# An antibody Fv against glycine cleavage system H protein

The starting design is an antibody Fv modelled against the glycine cleavage system H protein of Thermodesulfobacteriota.

Target sequence: MKSNEELNLPESLRYTDEHVWVRMEGGEAVIGISDFAQDQLGEIAFVDLPAVGVRFDAGSDFGTVESLKSVNQLYMPIPGEVVAVNEELESTPTLVNVSPYGEGWMIRIRPDASAESLLDAAGYRALLGL

Starting design: VH: QVQLQQSGPRLVRPSQTLSLTCAISGDSITTKLVYWSWIRQSPSRGLEWLGRTNTVDPKYNYYAVSVKSRITVNPDTSRNQFTLQLNSVTPEDTALYYCARLINGLFPPFLLDYWGQGTLVTVSS VL: QSALTQPASVSGSPGQSITISCTGTSSDVGYFRHVSWYQQHPDKAPKVLLYDVSKRPSGVSSRFSGSKSGNTASLTISGLQAEDQADYHCSSKGRFATLVFGGGTKLTVL

The predicted pose of the binder on its target:
Amino acid sequence: MKSNEELNLPESLRYTDEHVWVRMEGGEAVIGISDFAQDQLGEIAFVDLPAVGVRFDAGSDFGTVESLKSVNQLYMPIPGEVVAVNEELESTPTLVNVSPYGEGWMIRIRPDASAESLLDAAGYRALLGL
Amino acid sequence: QVQLQQSGPRLVRPSQTLSLTCAISGDSITTKLVYWSWIRQSPSRGLEWLGRTNTVDPKYNYYAVSVKSRITVNPDTSRNQFTLQLNSVTPEDTALYYCARLINGLFPPFLLDYWGQGTLVTVSS
Amino acid sequence: QSALTQPASVSGSPGQSITISCTGTSSDVGYFRHVSWYQQHPDKAPKVLLYDVSKRPSGVSSRFSGSKSGNTASLTISGLQAEDQADYHCSSKGRFATLVFGGGTKLTVL
Repeated sequence: MKSNEELNLPESLRYTDEHVWVRMEGGEAVIGISDFAQDQLGEIAFVDLPAVGVRFDAGSDFGTVESLKSVNQLYMPIPGEVVAVNEELESTPTLVNVSPYGEGWMIRIRPDASAESLLDAAGYRALLGL
Repeated sequence: QVQLQQSGPRLVRPSQTLSLTCAISGDSITTKLVYWSWIRQSPSRGLEWLGRTNTVDPKYNYYAVSVKSRITVNPDTSRNQFTLQLNSVTPEDTALYYCARLINGLFPPFLLDYWGQGTLVTVSS
Repeated sequence: QSALTQPASVSGSPGQSITISCTGTSSDVGYFRHVSWYQQHPDKAPKVLLYDVSKRPSGVSSRFSGSKSGNTASLTISGLQAEDQADYHCSSKGRFATLVFGGGTKLTVL
């Protein structure tokens, strides 16, 4: 378990209270789970992600993540259409553990809304009691 | 064993401030993924969540819209307790008030797992 | 006005199964996925029965079960017993670890 000082919560990202991060990149958004979430889950064994072209409303299930400890639903942070999925996670799901904001990204979407209503890093730290 | 013990006045006059205290034993007010909440209950409105503190930064305290302009929830880490202040009370604020521990873990769990004993507060002139 | 709608009362006989509904809307209750249920006996604080729709805390009987379909969550009590006579409250997680309650349901065991 990482200490508060060891947790990486980049200021450039937006976060949900379901531990999903969003990085806006031009007209697209990249989505994954936070460093806190991967640390609490432990080693990730399986990630089930949607097909490209599927459209989700905010709060809808878009996939699952399974660790040795539990299976958890992944909830869409903002509405949008999936334009890419990280296929590396099929063979190497531990990329979520070692690089949650980089190589461990999960989906890329064309969003239908901004991420401005989501938590910034300070708000997310406050949610975690940090 | 976690226990929440409430204290405070049972009668408050209109326009005054209602102030209640919840003392925590068997847990720390600074426990991660835990919030400290106030709830009230009346025959006409049932249970009503009022607000909670995150104990870290009051900017990120959240309150129910119905009381948002009048309510403050304050942690006191040195005494391991938290307080409710509700300003400018009216008879409509007459209710049974509870404090409770809100678990907000990595999903799941999300629940109010320990509750105080309740304090009946009457607002009357 | 409650953001979650529950029937005001339900009744059943010992040994029966009964179901209490809790209905919200996605706009009123955030995502309506983290639904919990609380049992409250007279003059007592509420006690959690279920969280995250269907999960039971340690010590809660398997007679209590939960489910959700769309915007309606259900608490089912099987093998109804006299001590199940109580008020039952649903709640749902809102944004930023806020929450809302239903209006409550009084269960009478006849």

Numbering runs sequentially along each chain. Binder residues carry a VH or VL label, and unlabelled residues belong to the target. VH lies against the helices around Phe36 and Leu127, while VL meets the loop holding Asp17 and Glu18 and reaches Gly59 and Tyr75.

Every structure and change in binding here is computed, not measured. Each step modifies the incumbent, the best design so far.

## The acidic loop and His19

The first step is VL K93E. VL Lys93 forms a salt bridge with Glu18 and a hydrogen bond to the Asp17 backbone. The change greatly decreases predicted affinity. The variant cannot be placed reliably on the target, but repulsion from these two acidic residues is a likely cause.

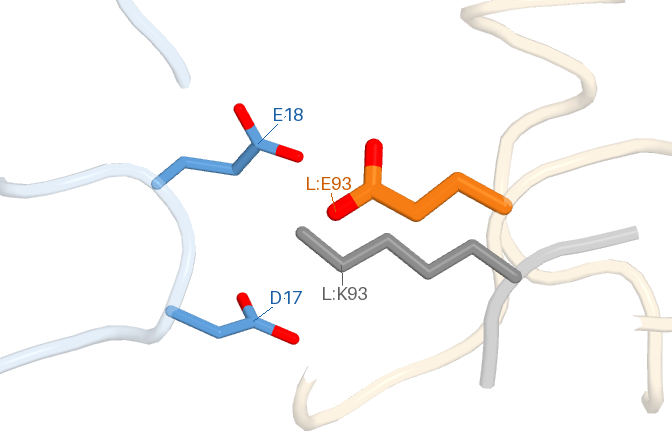
VL K93E beside Asp17 and Glu18, with the old side chain gray, the new one orange and target residues blue. Dashes in these pictures mark polar contacts in a single prediction; the description keeps to bonds found in a majority of the models.

VH L106F replaces a CDR-H3 leucine resting against His19, Ala37, Gln40 and Leu41. Placed in the incumbent, it leaves predicted binding about where it was and is not kept. The ring retains those contacts and adds Phe36, while VL Arg95 loses a hydrogen bond to Ser117. Extra bulk seems tolerated but unrewarded.

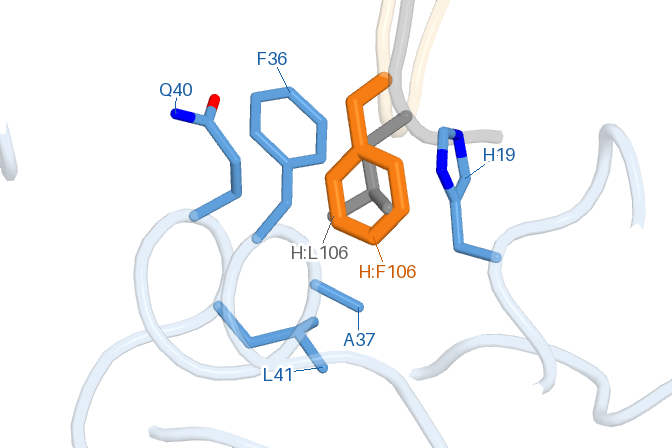
VH L106F among His19, Phe36, Ala37, Gln40 and Leu41.

VL H34K replaces a histidine hydrogen-bonded to Glu18. The computed result is parity with the incumbent, which stays. Lysine only grazes Glu18, though its positive charge may compensate for the missing bond.

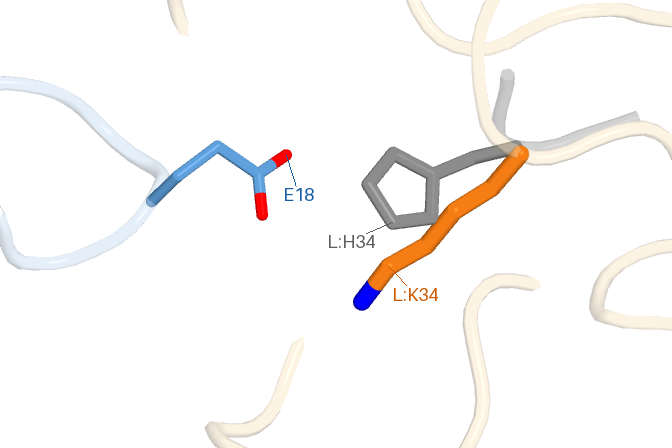
VL H34K beside Glu18.

VH F107K removes a ring that lies against His19. The change increases predicted affinity and is carried forward. The lysine only brushes Lys69 and Ser70, but VL Arg33 gains a salt bridge with Asp17 and contact with Glu18, while CDR-H2 loses some contacts. The benefit may come from how the whole Fv settles.

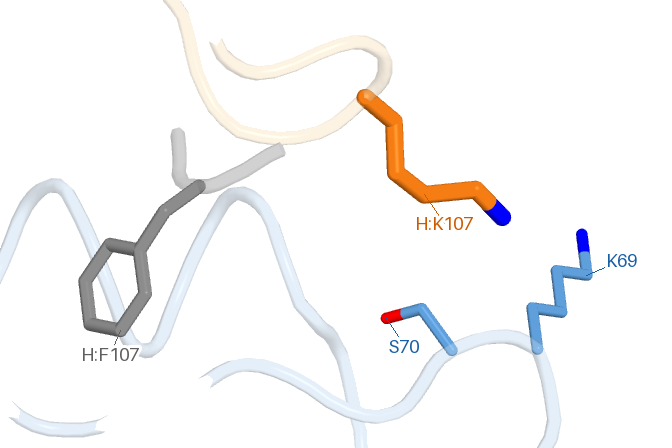
VH F107K near Lys69 and Ser70, with the old binder laid onto the new pose.

## Leu127 and the surface facing VL

VL A97V alters a residue whose backbone hydrogen-bonds to Asp17. It shifts predicted binding favorably and joins the incumbent. Valine keeps that bond and reaches Leu127, probably burying more nonpolar surface.

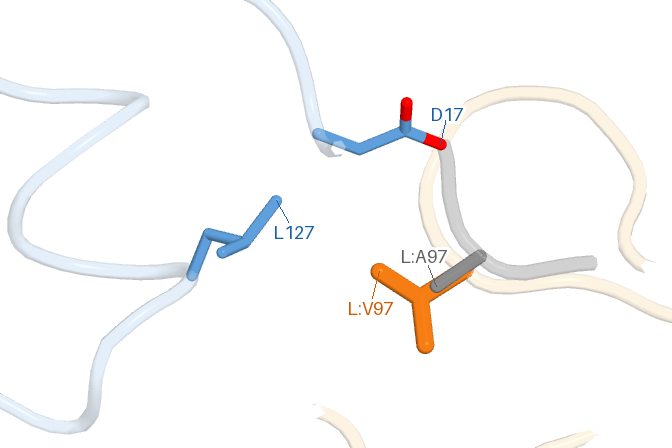
VL A97V with Asp17 and Leu127.

VL K55I replaces a CDR-L2 lysine that hydrogen-bonds to the Val71 backbone. The result is a large loss in predicted binding. Isoleucine finds no lasting contact, and the bond from the VH Leu106 backbone to Asn72 disappears, as does the salt bridge from VL Arg33 to Glu18. The lysine may anchor this edge of the interface.

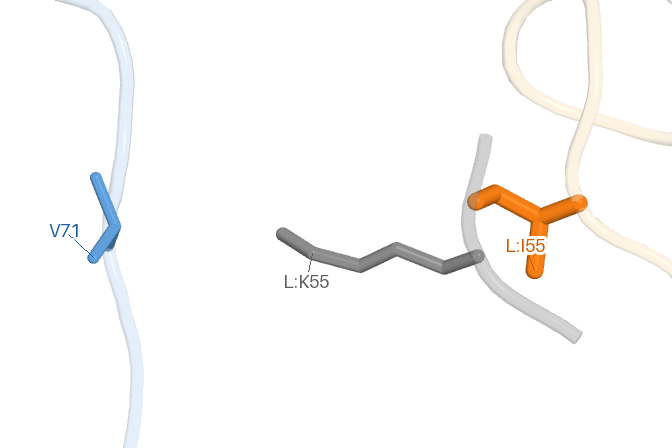
VL K55I beside Val71.

VH Y35I replaces a CDR-H1 tyrosine that lies on Leu127 and hydrogen-bonds to its backbone. The change decreases predicted affinity. Isoleucine hardly reaches Leu127, and contacts elsewhere rearrange. It seems to give up the bond without supplying useful packing.

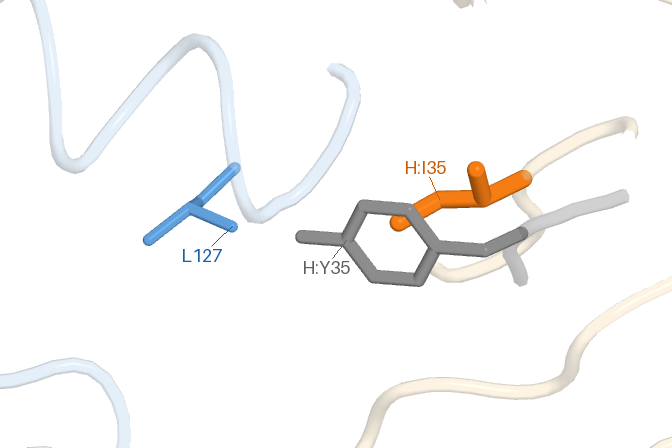
VH Y35I beside Leu127.

VL H34D replaces the histidine that now hydrogen-bonds to Glu18 and also touches Tyr75. It shifts predicted binding very unfavorably. Aspartate puts a negative charge close to Glu18, and VL Arg33 loses its salt bridge with Asp17. Repulsion would explain the contrast with lysine.

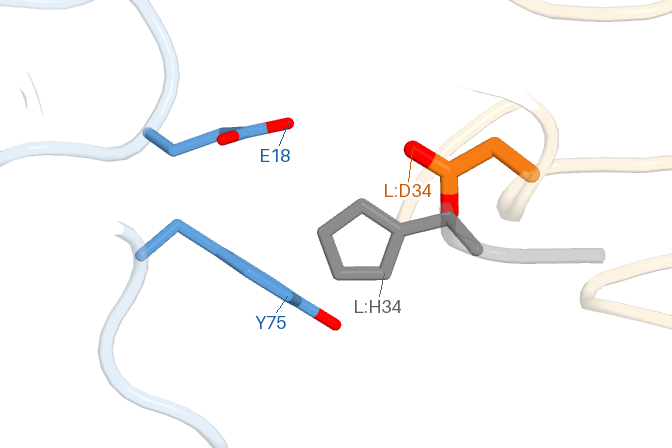
VL H34D with Glu18 and Tyr75.

## CDR-H3 and the neighboring VL loops

VH N104Y replaces an asparagine in only glancing contact with Asp17 and Leu127. The computed result is a gain in binding, and this variant becomes the incumbent. Tyrosine hydrogen-bonds to the Asp17 backbone and fits against Asp17, His19, Leu127 and Leu128. The VH Gly105 backbone gains a bond to His19, and VL Lys93 a salt bridge with Asp17. The ring plausibly fills a gap between the acidic loop and the helix.

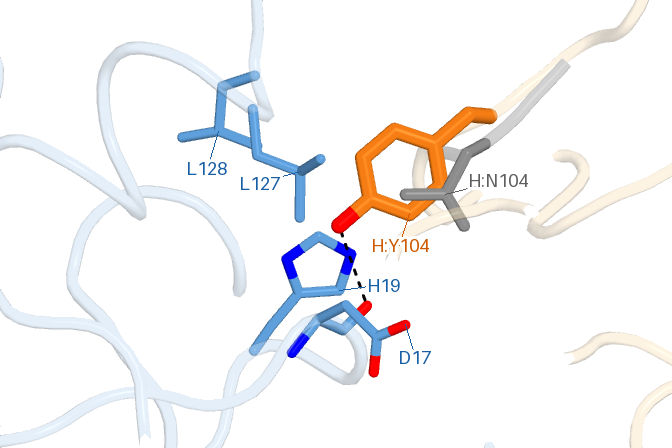
VH N104Y among Asp17, His19, Leu127 and Leu128.

The next step pairs VH L106Q with VL R33H. The leucine touches His19, Ala37 and Gln40 and bonds through its backbone to Asn72; the arginine forms salt bridges with Asp17 and Glu18 and touches Tyr75. Together the changes decrease predicted affinity. Glutamine holds no stable contact, while histidine bonds to the Gly59 backbone and touches Tyr75 but makes neither salt bridge. Lost packing, lost charge pairing or both could be responsible.

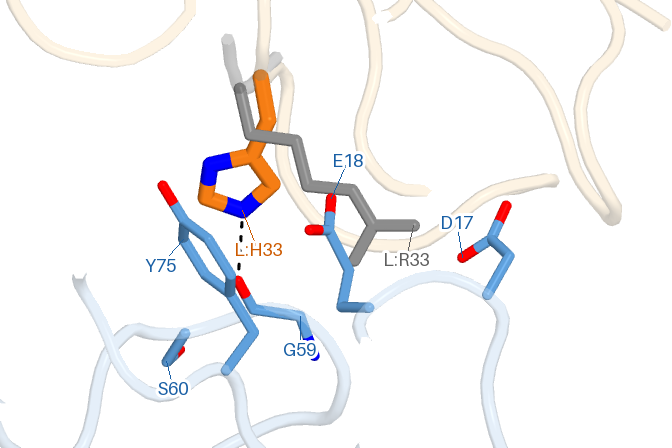
VL R33H with Asp17, Glu18, Gly59 and Tyr75.

VH Y104E comes with VL R95K. The tyrosine spans Asp17, His19, Leu127 and Leu128, whereas the arginine only skims Asp17 and Ser117. The pair shifts predicted binding unfavorably. Glutamate hydrogen-bonds to His19 but lacks the ring's packing, and lysine just brushes Asp17. Losing the ring is the likelier cause, although this step alone cannot separate the two.

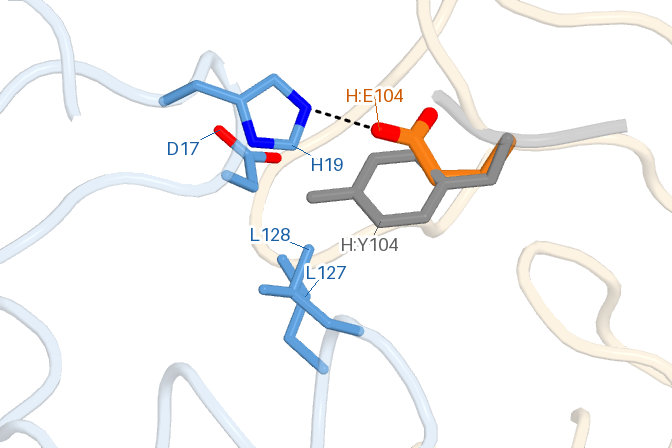
VH Y104E among Asp17, His19, Leu127 and Leu128.

VL H34Y again replaces the histidine contacting Glu18 and Tyr75. Predicted binding shows a large loss relative to the incumbent. Tyrosine still hydrogen-bonds to Glu18 but leaves Tyr75, and both VH Tyr104 and VL Arg33 lose interactions with Asp17. A large, rigid ring may disturb its neighbors where flexible lysine can adapt.

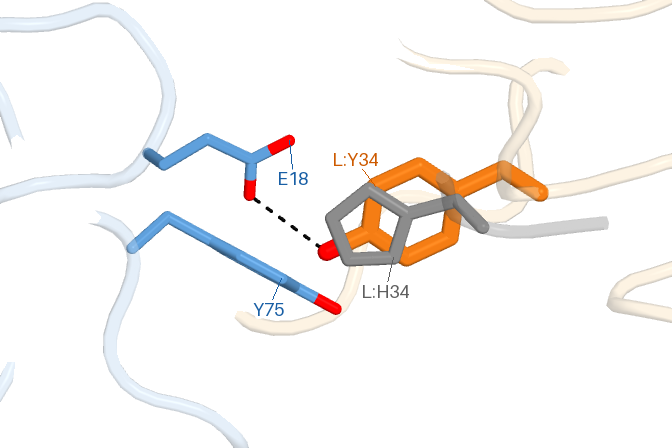
VL H34Y with Glu18 and Tyr75.

VL G30E alters a CDR-L1 glycine with no persistent target contact. The change does not appreciably alter predicted affinity, so the incumbent stays. Glutamate likewise finds no partner on the target.

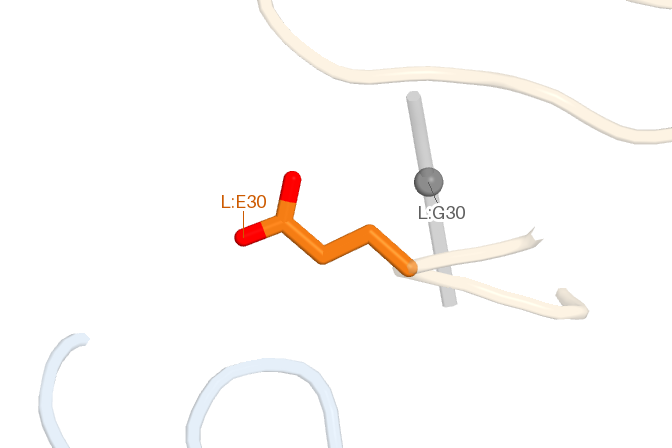
VL G30E, with the old binder laid onto the new pose and no target residue close enough to draw.

VL R95K now appears alone, replacing the arginine that skims Asp17 and Ser117. It leaves predicted binding essentially unchanged and is not kept. Lysine makes only marginal contact with Asp17. This points to VH Y104E as the source of the earlier pair's loss.

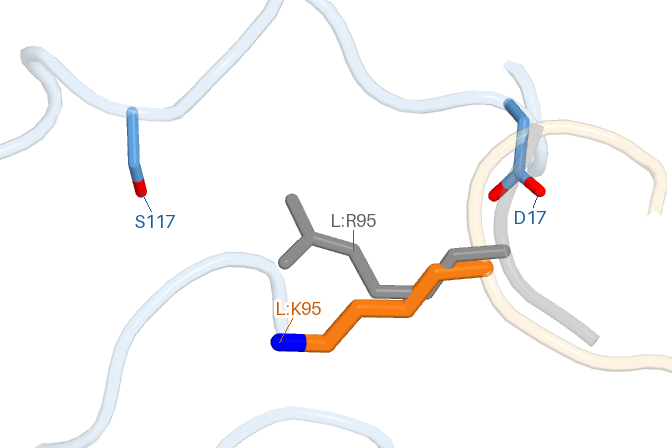
VL R95K near Asp17 and Ser117.

## Along the target's C-terminal segment

VH Y35L is combined with VL G30E. The tyrosine hydrogen-bonds to the Leu127 backbone, and the glycine has no regular partner. The result is a predicted gain in binding, and both substitutions are carried forward. Leucine nestles against Leu127, VH Leu33 gains packing and a backbone-to-backbone hydrogen bond with Leu128, and VH Lys32 reaches Leu130, though VH Leu106 and VL Arg33 lose some contacts.

The glutamate still makes no lasting contact and is neutral alone, so leucine probably supplies the gain. It branches farther from the backbone than isoleucine does, which may let it pack where its isomer cannot.

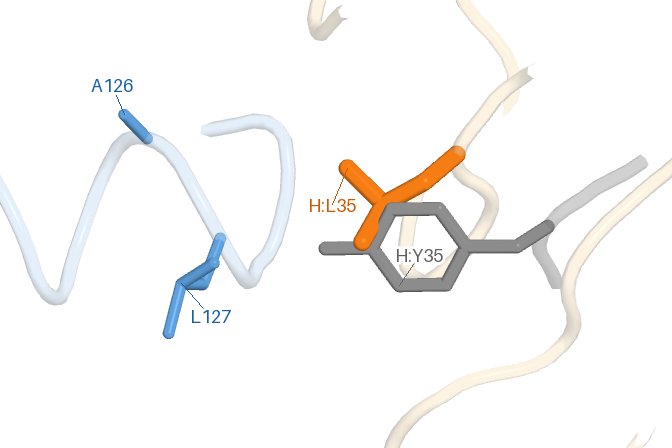
VH Y35L beside Ala126 and Leu127.

VH L35D replaces that leucine on Leu127. The change greatly decreases predicted affinity. Aspartate makes no stable contact, and the hydrogen bonds from VH Leu33 to Leu128 and from VH Tyr104 to Asp17 are lost, although others form. A short, charged side chain is probably costly to bury beside this nonpolar patch.

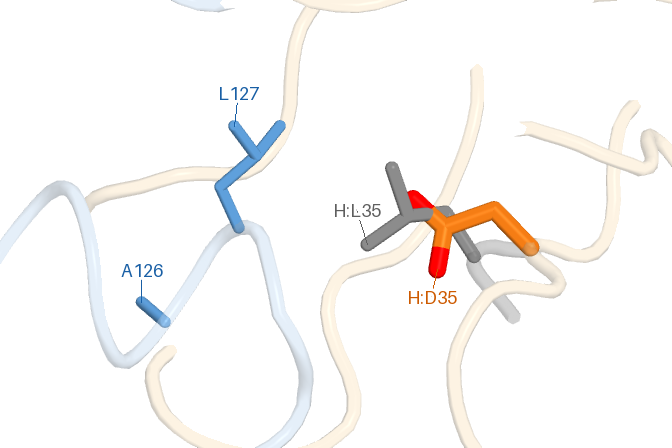
VH L35D beside Ala126 and Leu127.

VL F96Y alters a residue that rests on Leu119 and bonds through its backbone to Asp17. It leaves predicted binding about level, and the incumbent stays. Tyrosine keeps both interactions and adds a hydrogen bond to the Ser117 backbone, which may merely replace one made with water.

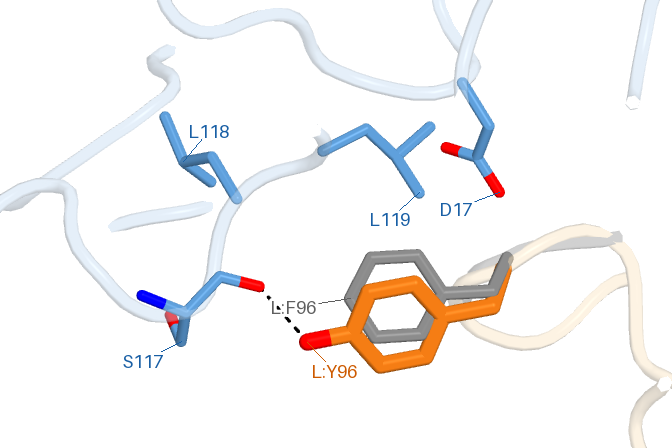
VL F96Y with Asp17, Ser117 and Leu119.

## The whole interface

The best design carries VH Y35L, N104Y and F107K with VL G30E and A97V. It is predicted to bind far better than the start, and its interface is modelled with confidence.

Final design: VH: QVQLQQSGPRLVRPSQTLSLTCAISGDSITTKLVLWSWIRQSPSRGLEWLGRTNTVDPKYNYYAVSVKSRITVNPDTSRNQFTLQLNSVTPEDTALYYCARLIYGLKPPFLLDYWGQGTLVTVSS VL: QSALTQPASVSGSPGQSITISCTGTSSDVEYFRHVSWYQQHPDKAPKVLLYDVSKRPSGVSSRFSGSKSGNTASLTISGLQAEDQADYHCSSKGRFVTLVFGGGTKLTVL

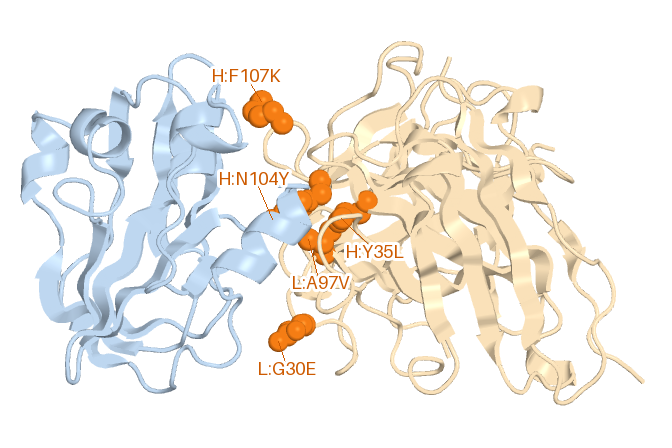
The final complex, with the target pale blue, the binder pale orange and side chains that differ from the start as orange spheres.

At Asp17 and Glu18, the predictions favor positive charge and hydrogen-bond donors: lysine at VL 93, probably arginine at VL 33, and histidine or lysine at VL 34. Around Leu127 they favor well-fitted nonpolar side chains, with leucine at VH 35, valine at VL 97 and a tyrosine at VH 104 linking this patch to the acidic loop. Lysine is also preferred over the hydrophobic alternatives seen at VH 107 and VL 55, although neither is a main contact in the final model.

The predictions argue against acidic residues at VL 34, VL 93, VH 35 and probably VH 104. Shape matters too: tyrosine at VL 34 and isoleucine at VH 35 are disfavored even though their chemistry looks suitable.